# A nanobody interface with a Paenibacillus larvae protein

The target was an ABC transporter-like protein from Paenibacillus larvae.

Target sequence: MGSRIKIFGYVADNPFLYESLTGYEYITFLSQLWEVSYPEEIVSDLLERFQIKEVYDKRITDYSFGMKKKLAIIGALVHQPKCLILDEPLNGLDPTSAFTAKLFLKEYVNQGNTVFFSTHTLEIAQKLCHRVALLKDGCIYNCDTVENLTQNQSIDLESYYMDVTQSYK

Starting nanobody, numbered sequentially along its chain: QVQLQESGGGLVQAGGSLRLSCAASGSLLSDYNVGWYRQAPGKQRELVAVIYPDDTDYADSVKGRFTISRDNAKNTVYLQMDSLRPEDTAVYYCNALRWKDRYRSYWGQGTQVTVSS

This is the structural model for those sequences.
Amino acid sequence: MGSRIKIFGYVADNPFLYESLTGYEYITFLSQLWEVSYPEEIVSDLLERFQIKEVYDKRITDYSFGMKKKLAIIGALVHQPKCLILDEPLNGLDPTSAFTAKLFLKEYVNQGNTVFFSTHTLEIAQKLCHRVALLKDGCIYNCDTVENLTQNQSIDLESYYMDVTQSYK
Amino acid sequence: QVQLQESGGGLVQAGGSLRLSCAASGSLLSDYNVGWYRQAPGKQRELVAVIYPDDTDYADSVKGRFTISRDNAKNTVYLQMDSLRPEDTAVYYCNALRWKDRYRSYWGQGTQVTVSS
């Protein structure tokens, strides 16, 4: 199987899950698809961290949106990728789930892995990202470190974005 | 393999302070993200604080009251807990996480913290 694909894990904003399966069955299916042994250590620990252990044996159709997103993140990790690609990873999460997901992403990156994610919330990008690419109408207006774009926190990222995008009305 | 031993728990009056220690053997904690978690009876284990090589994070409920720190020479991580409240009563666990090539997560046995009103 293509070893280059194993470097990446992907989670969409509204992740597609086989909702008739239990969480366990879904993660087992993904492990088989990636041709890896079911990663008990990772899954058991992440279920605890994401606080969805009690629903893992229930059918995914019964999960909240936040529970589905957290399970999708676990699923993207069964093959232990070096890079996660996440579409709106914090969108639609309650404050507790958003904190848990944010902490996980920070831990994952701090251990030498990479996260690439999209967001509409510039405050989240400013607090969480090292670098951002600012988009409008399908165009990249700038791509730089948060430190440079905010002038070492002299302005916030939202103020910067409003300034540059209003010039292109 | 990493073995973690928590210490420093005990009984303390509200408003008081405790310092928890997490000492490691078998590997250097400098290679790990190290966190303190707590679990009150009937509740899920929750993050309190985590220390990375160049940063720290805290749960909102403890910001400004708790401070996590690391002494690499002693291979130990500390949690300084000030202005303690009865709701801080829990078993406190140390966790060491490494996720470079392989996921590795190690937990200590826990230390009881009890805050009386």

All structures were computed rather than measured, so every effect on binding is a prediction.

## CDR2 and CDR3 against the target helices

The first variant, Leu97 to Phe with Ser105 to Gly, was predicted to bind worse than the starting design. In the binder's CDR3 loop, Leu97 had rested against target Glu107, and Ser105 had hydrogen-bonded to target Asp45. Glycine has no hydroxyl to offer and phenylalanine may have been too bulky, but the variant could not be placed reliably on the target.

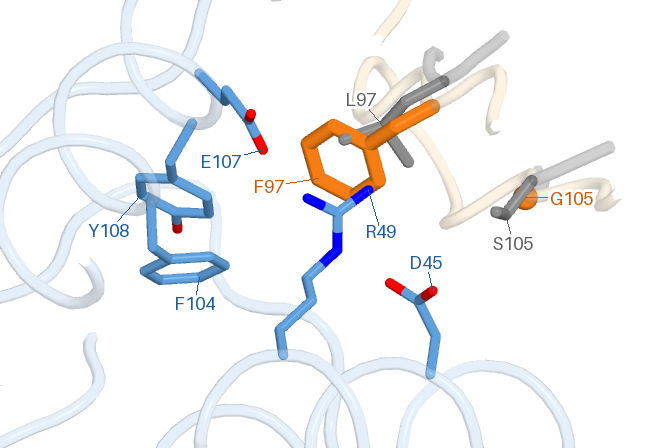
Leu97 to Phe and Ser105 to Gly near target Asp45 and Glu107, with old side chains gray, new ones orange and target residues blue. The close-ups each come from a single predicted structure, whose polar contacts are dashed; the text follows the consensus of the predictions, so the two can differ.

With Asp55 to Gly and Asn95 to Leu, the binder was expected to bind less strongly. Asp55 in CDR2 had formed a salt bridge with target Lys106, and Asn95 in CDR3 a hydrogen bond with target Arg49. No dependable complex emerged, but neither new side chain could supply those polar interactions.

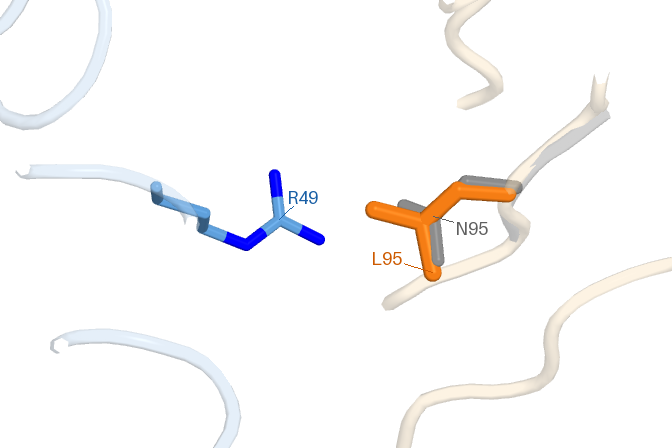
Asn95 to Leu, overlaid on the earlier pose beside target Arg49.

Predicted binding under Thr56 to Ser and Tyr103 to Phe was impaired. Thr56 had only grazed target Lys106, whereas Tyr103 had lain against target Ile42 and Asp45 and hydrogen-bonded to Asp45 and Arg49. Loss of the tyrosine hydroxyl was a plausible cause, although the new geometry was uncertain.

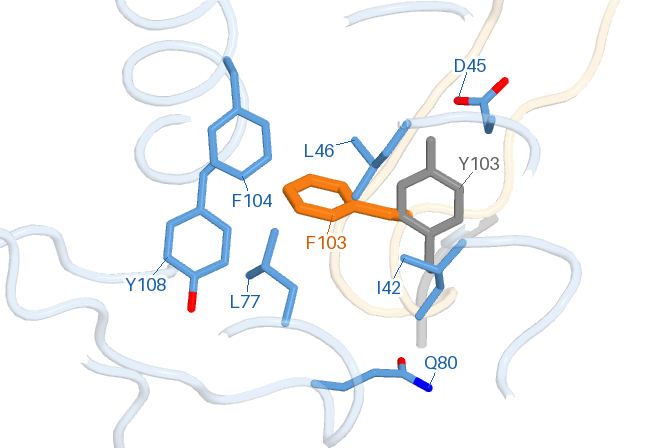
Tyr103 to Phe, overlaid on the earlier pose among target Ile42, Asp45 and Gln80.

The computed effect of Tyr52 to Leu with Leu97 to Met was detrimental. Tyr52 in CDR2 had covered target Lys106, Glu107 and Asn110, and Leu97 had also met Glu107. Both mutations changed side chains facing the same helix, but without a trustworthy structure neither could be blamed alone.

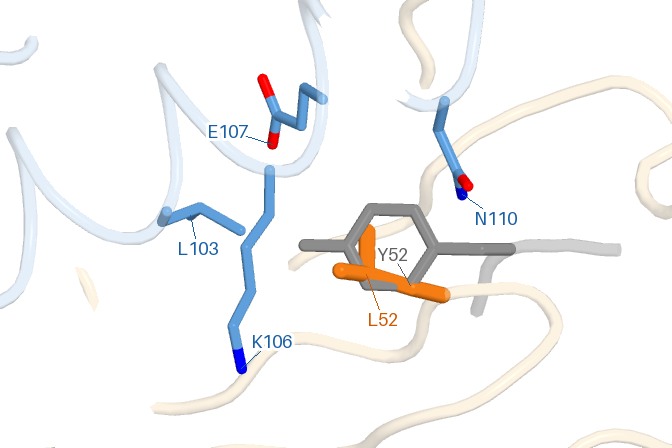
Tyr52 to Leu beside target Lys106, Glu107 and Asn110.

With Val50 to Ile and Asp57 to Glu in place, the models suggested poorer binding. Val50 had brushed target Glu107, while Asp57 had contacted target Leu103 and paired with the charge of Lys106. Both mutations added a carbon while keeping the chemistry. The variant's position was unresolved, and the old contacts did not explain the result.

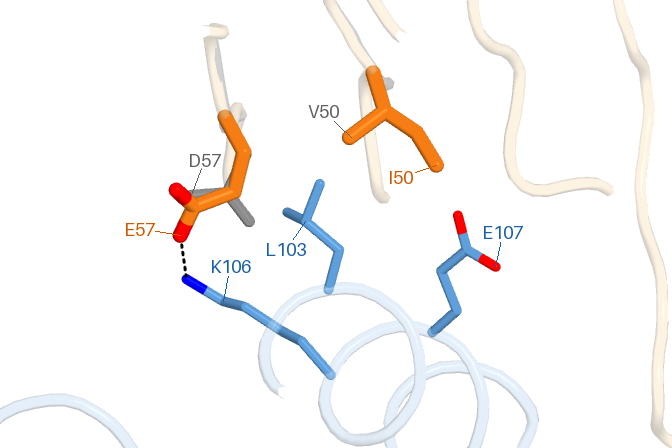
Val50 to Ile and Asp57 to Glu near target Leu103, Lys106 and Glu107.

## Around target Gln111 and Asp45

Introducing Arg98 to Thr into CDR3 raised the predicted affinity. Arginine had made only glancing contact with target Gln111, whereas threonine hydrogen-bonded to it. Elsewhere, binder Trp99 gained packing against target Ile42 but lost a backbone hydrogen bond to target Asn113. Target Glu41 acquired a salt bridge from binder Arg102 and a hydrogen bond from the backbone of binder Ser105. The short, branched side chain may therefore have helped seat the whole loop. This variant became the parent sequence.

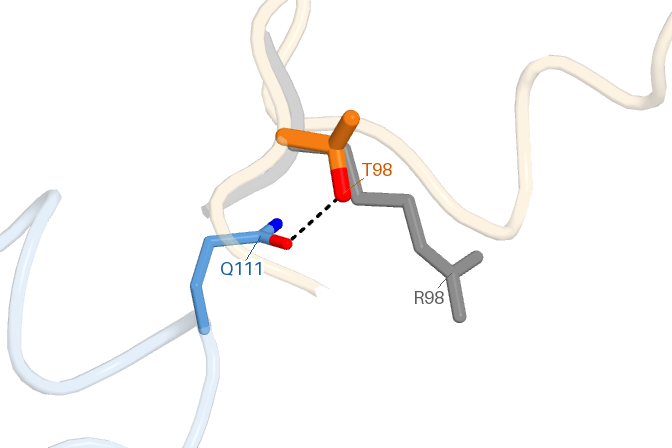
Arg98 to Thr beside target Gln111.

Against this parent sequence, the variant with Tyr32 to Arg and Asp54 to Glu was predicted to bind far worse. Tyr32 in CDR1 had scarcely reached target Gln111, and Asp54 in CDR2 had no steady partner. The variant found no clear placement, and such sparse contacts did not account for so large a loss.

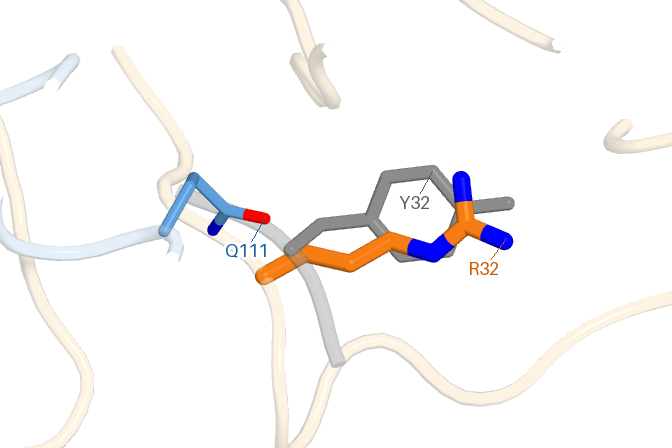
Tyr32 to Arg, overlaid on the earlier pose near target Gln111.

Mutated by Arg102 to Lys and Ser105 to Gly, the binder was expected to hold the target less strongly. Arg102 had paired with target Glu41, and Ser105 had hydrogen-bonded to target Asp45 and Arg49 in addition to its backbone bond to Glu41. The new contacts were uncertain. Since lysine kept the charge, the missing hydroxyl or glycine's flexibility seemed the likelier cause.

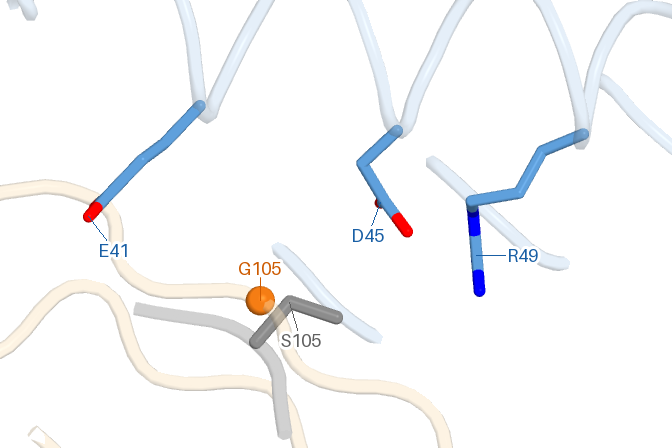
Ser105 to Gly near target Glu41, Asp45 and Arg49.

Modelled binding under Asn33 to Phe and Asp54 to Lys was severely impaired. Asn33 in CDR1 had hydrogen-bonded to target Gln111 and the backbone of Glu107, a role that a phenyl ring cannot fill. Asp54 had lacked a stable contact, but with no reliable structure for the variant, an effect of its charge reversal could not be excluded.

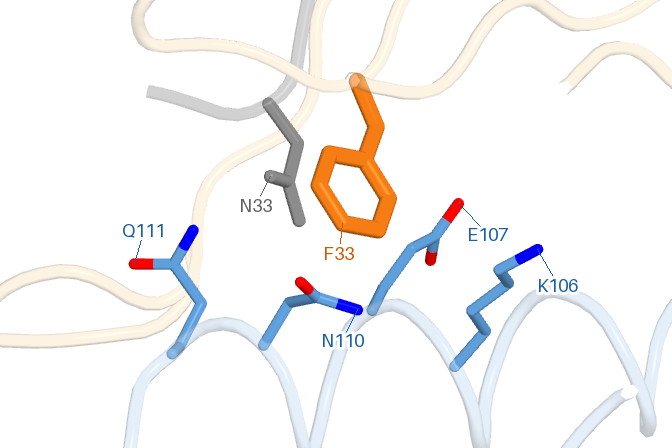
Asn33 to Phe among target Glu107, Asn110 and Gln111.

The predicted effect of Ala59 to Lys with Tyr103 to Leu was strongly detrimental. Ala59 had only skimmed target Phe99. At position 103, leucine removed both the ring that lay against target Ile42 and the hydroxyl suited to target Asp45 and Arg49. That loss probably mattered, although the variant gave no convincing complex.

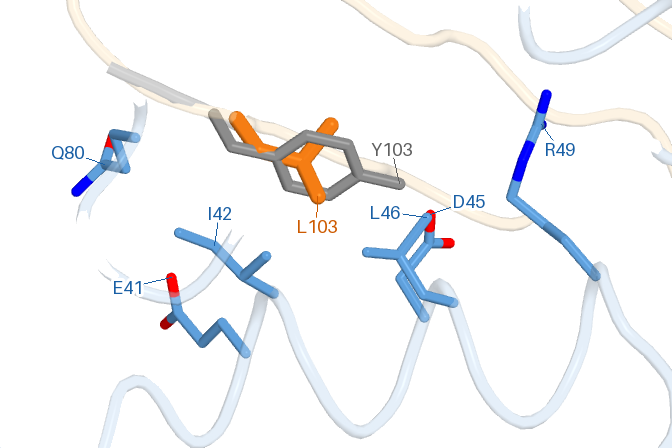
Tyr103 to Leu among target Ile42, Asp45, Arg49 and Gln80.

With Asp57 to Leu and Trp99 to Gly in place, computed binding was far worse. Asp57 had formed a salt bridge with target Lys106, and Trp99 had nestled among target Ile42, Leu77, Phe104, Tyr108 and Gln111. The variant could not be positioned with confidence. Emptying that largely hydrophobic pocket and removing the charge may both have contributed.

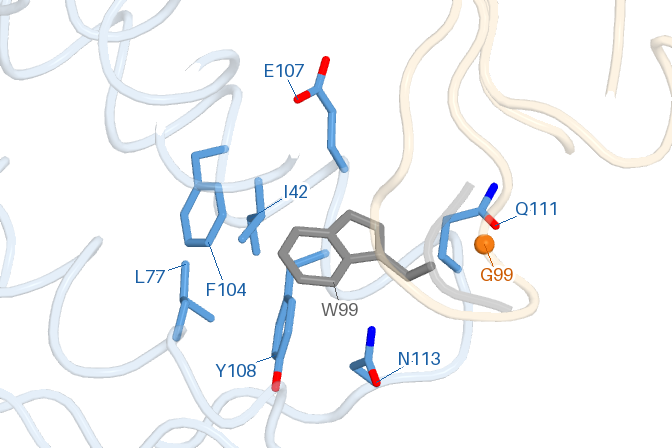
Trp99 to Gly, overlaid on the earlier pose among target Ile42, Leu77, Phe104 and Tyr108.

## Loop contacts near target Asn110, Glu41 and Lys106

Introducing Tyr52 to Ile and Leu97 to Val raised the predicted affinity, and both were carried forward. Of tyrosine's target partners, Ile52 kept only Asn110, while Val97 left target Glu107 and just reached Gln111. New packing joined binder Asn33 to target Glu107, binder Pro53 to target Asn110, and binder Tyr103 to target Glu41. In the binder's framework, Gln44 lost its packing against target Gln51, and Leu47 against target Phe99 and Leu103. The smaller side chains may have let the loops settle differently.

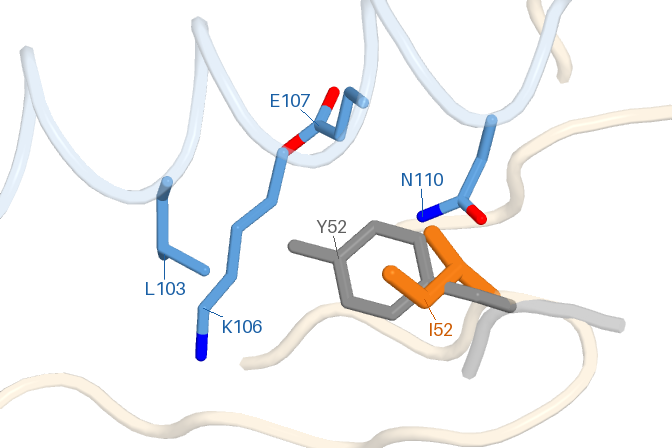
Tyr52 to Ile beside target Lys106, Glu107 and Asn110.

The variant with Tyr103 to Phe and Arg104 to Lys was predicted to bind far worse than the new parent sequence. Tyr103 had packed against target Glu41, Ile42 and Asp45 and hydrogen-bonded to Asp45, whereas Arg104 had hardly met Glu41. Suspicion again fell on the lost hydroxyl, though the mutation was not isolated and the bound arrangement was unclear.

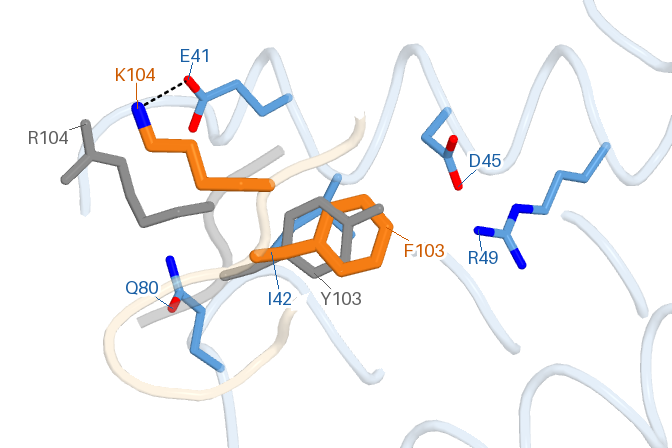
Tyr103 to Phe and Arg104 to Lys near target Glu41, Ile42 and Asp45.

With Asp57 to Glu and Arg102 to Gly, the binder was expected to bind more strongly. In the parent sequence, Asp57 lay against target Phe99 and Leu103 and no longer paired with Lys106. Glu57 kept the Leu103 contact and restored the salt bridge, perhaps through its longer reach. The same mutation had fared worse alongside Val50 to Ile, so its value may have depended on context. Binder position 102 only brushed target Gln80 before and after, and binder Ser105 regained its backbone bond to target Glu41. Both mutations were retained.

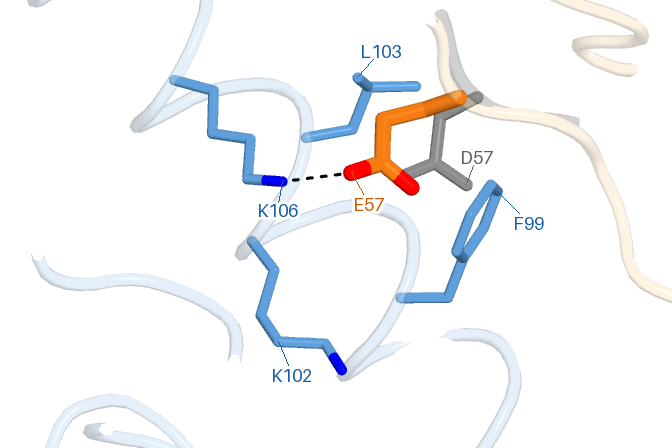
Asp57 to Glu near target Phe99, Leu103 and Lys106.

Predicted binding under Asp31 to Ile and Ile52 to Leu was improved, and both were kept. Asp31 in CDR1 had lightly touched target Gln111, whereas Ile31 hydrogen-bonded to it through the backbone, suggesting an effect on loop position. At position 52, packing shifted from target Asn110 to Glu107. Leucine was thus acceptable here, despite its earlier showing alongside Leu97 to Met.

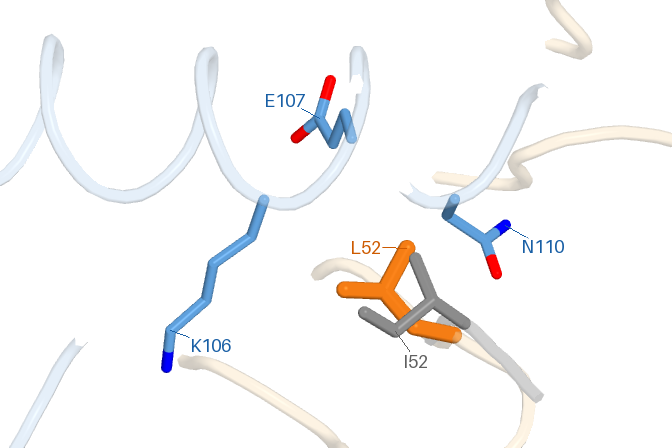
Ile52 to Leu beside target Lys106, Glu107 and Asn110.

## The interface as a whole

This last variant was the best overall, differing from the start by Ile31, Leu52, Glu57, Val97, Thr98 and Gly102. It was predicted to bind far better than the starting design, with moderate confidence in the modelled interface.

Final sequence: QVQLQESGGGLVQAGGSLRLSCAASGSLLSIYNVGWYRQAPGKQRELVAVILPDDTEYADSVKGRFTISRDNAKNTVYLQMDSLRPEDTAVYYCNAVTWKDGYRSYWGQGTQVTVSS

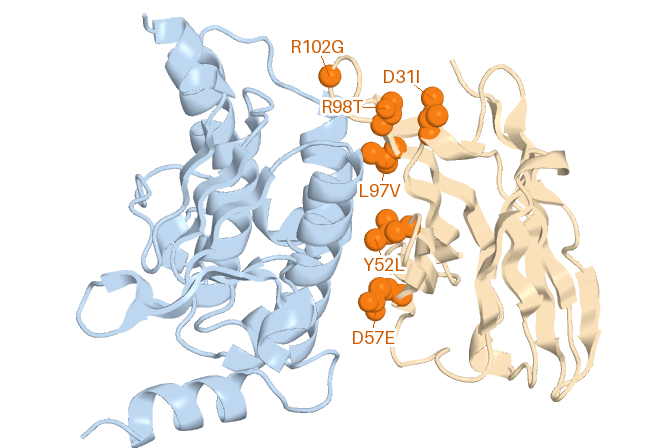
The final complex, with the target pale blue, the binder pale orange and side chains that differ from the start as orange spheres.

The predictions favored a CDR3 with a large aromatic, Trp99, against target Ile42, Phe104 and Tyr108, and hydroxyl groups on Tyr103 and Ser105 for target Asp45. Target Gln111 was best served by compact polar side chains, binder Asn33 and Thr98, together with the backbone at positions 31 and 99. In CDR2, the models preferred acidic Asp55 and Glu57 opposite target Lys106, and a medium aliphatic residue at 52 when valine occupied CDR3 position 97. The final framework added polar links from Tyr37, Gln44 and Arg45 to target Arg49, Glu54 and Glu48, respectively.

The predictions argued against removing the Trp99 ring, the hydroxyls at 103 and 105 or the acids facing target Lys106, and against a bulky ring at 33 or 97. These preferences remain inferences, because only Arg98 to Thr was tested alone.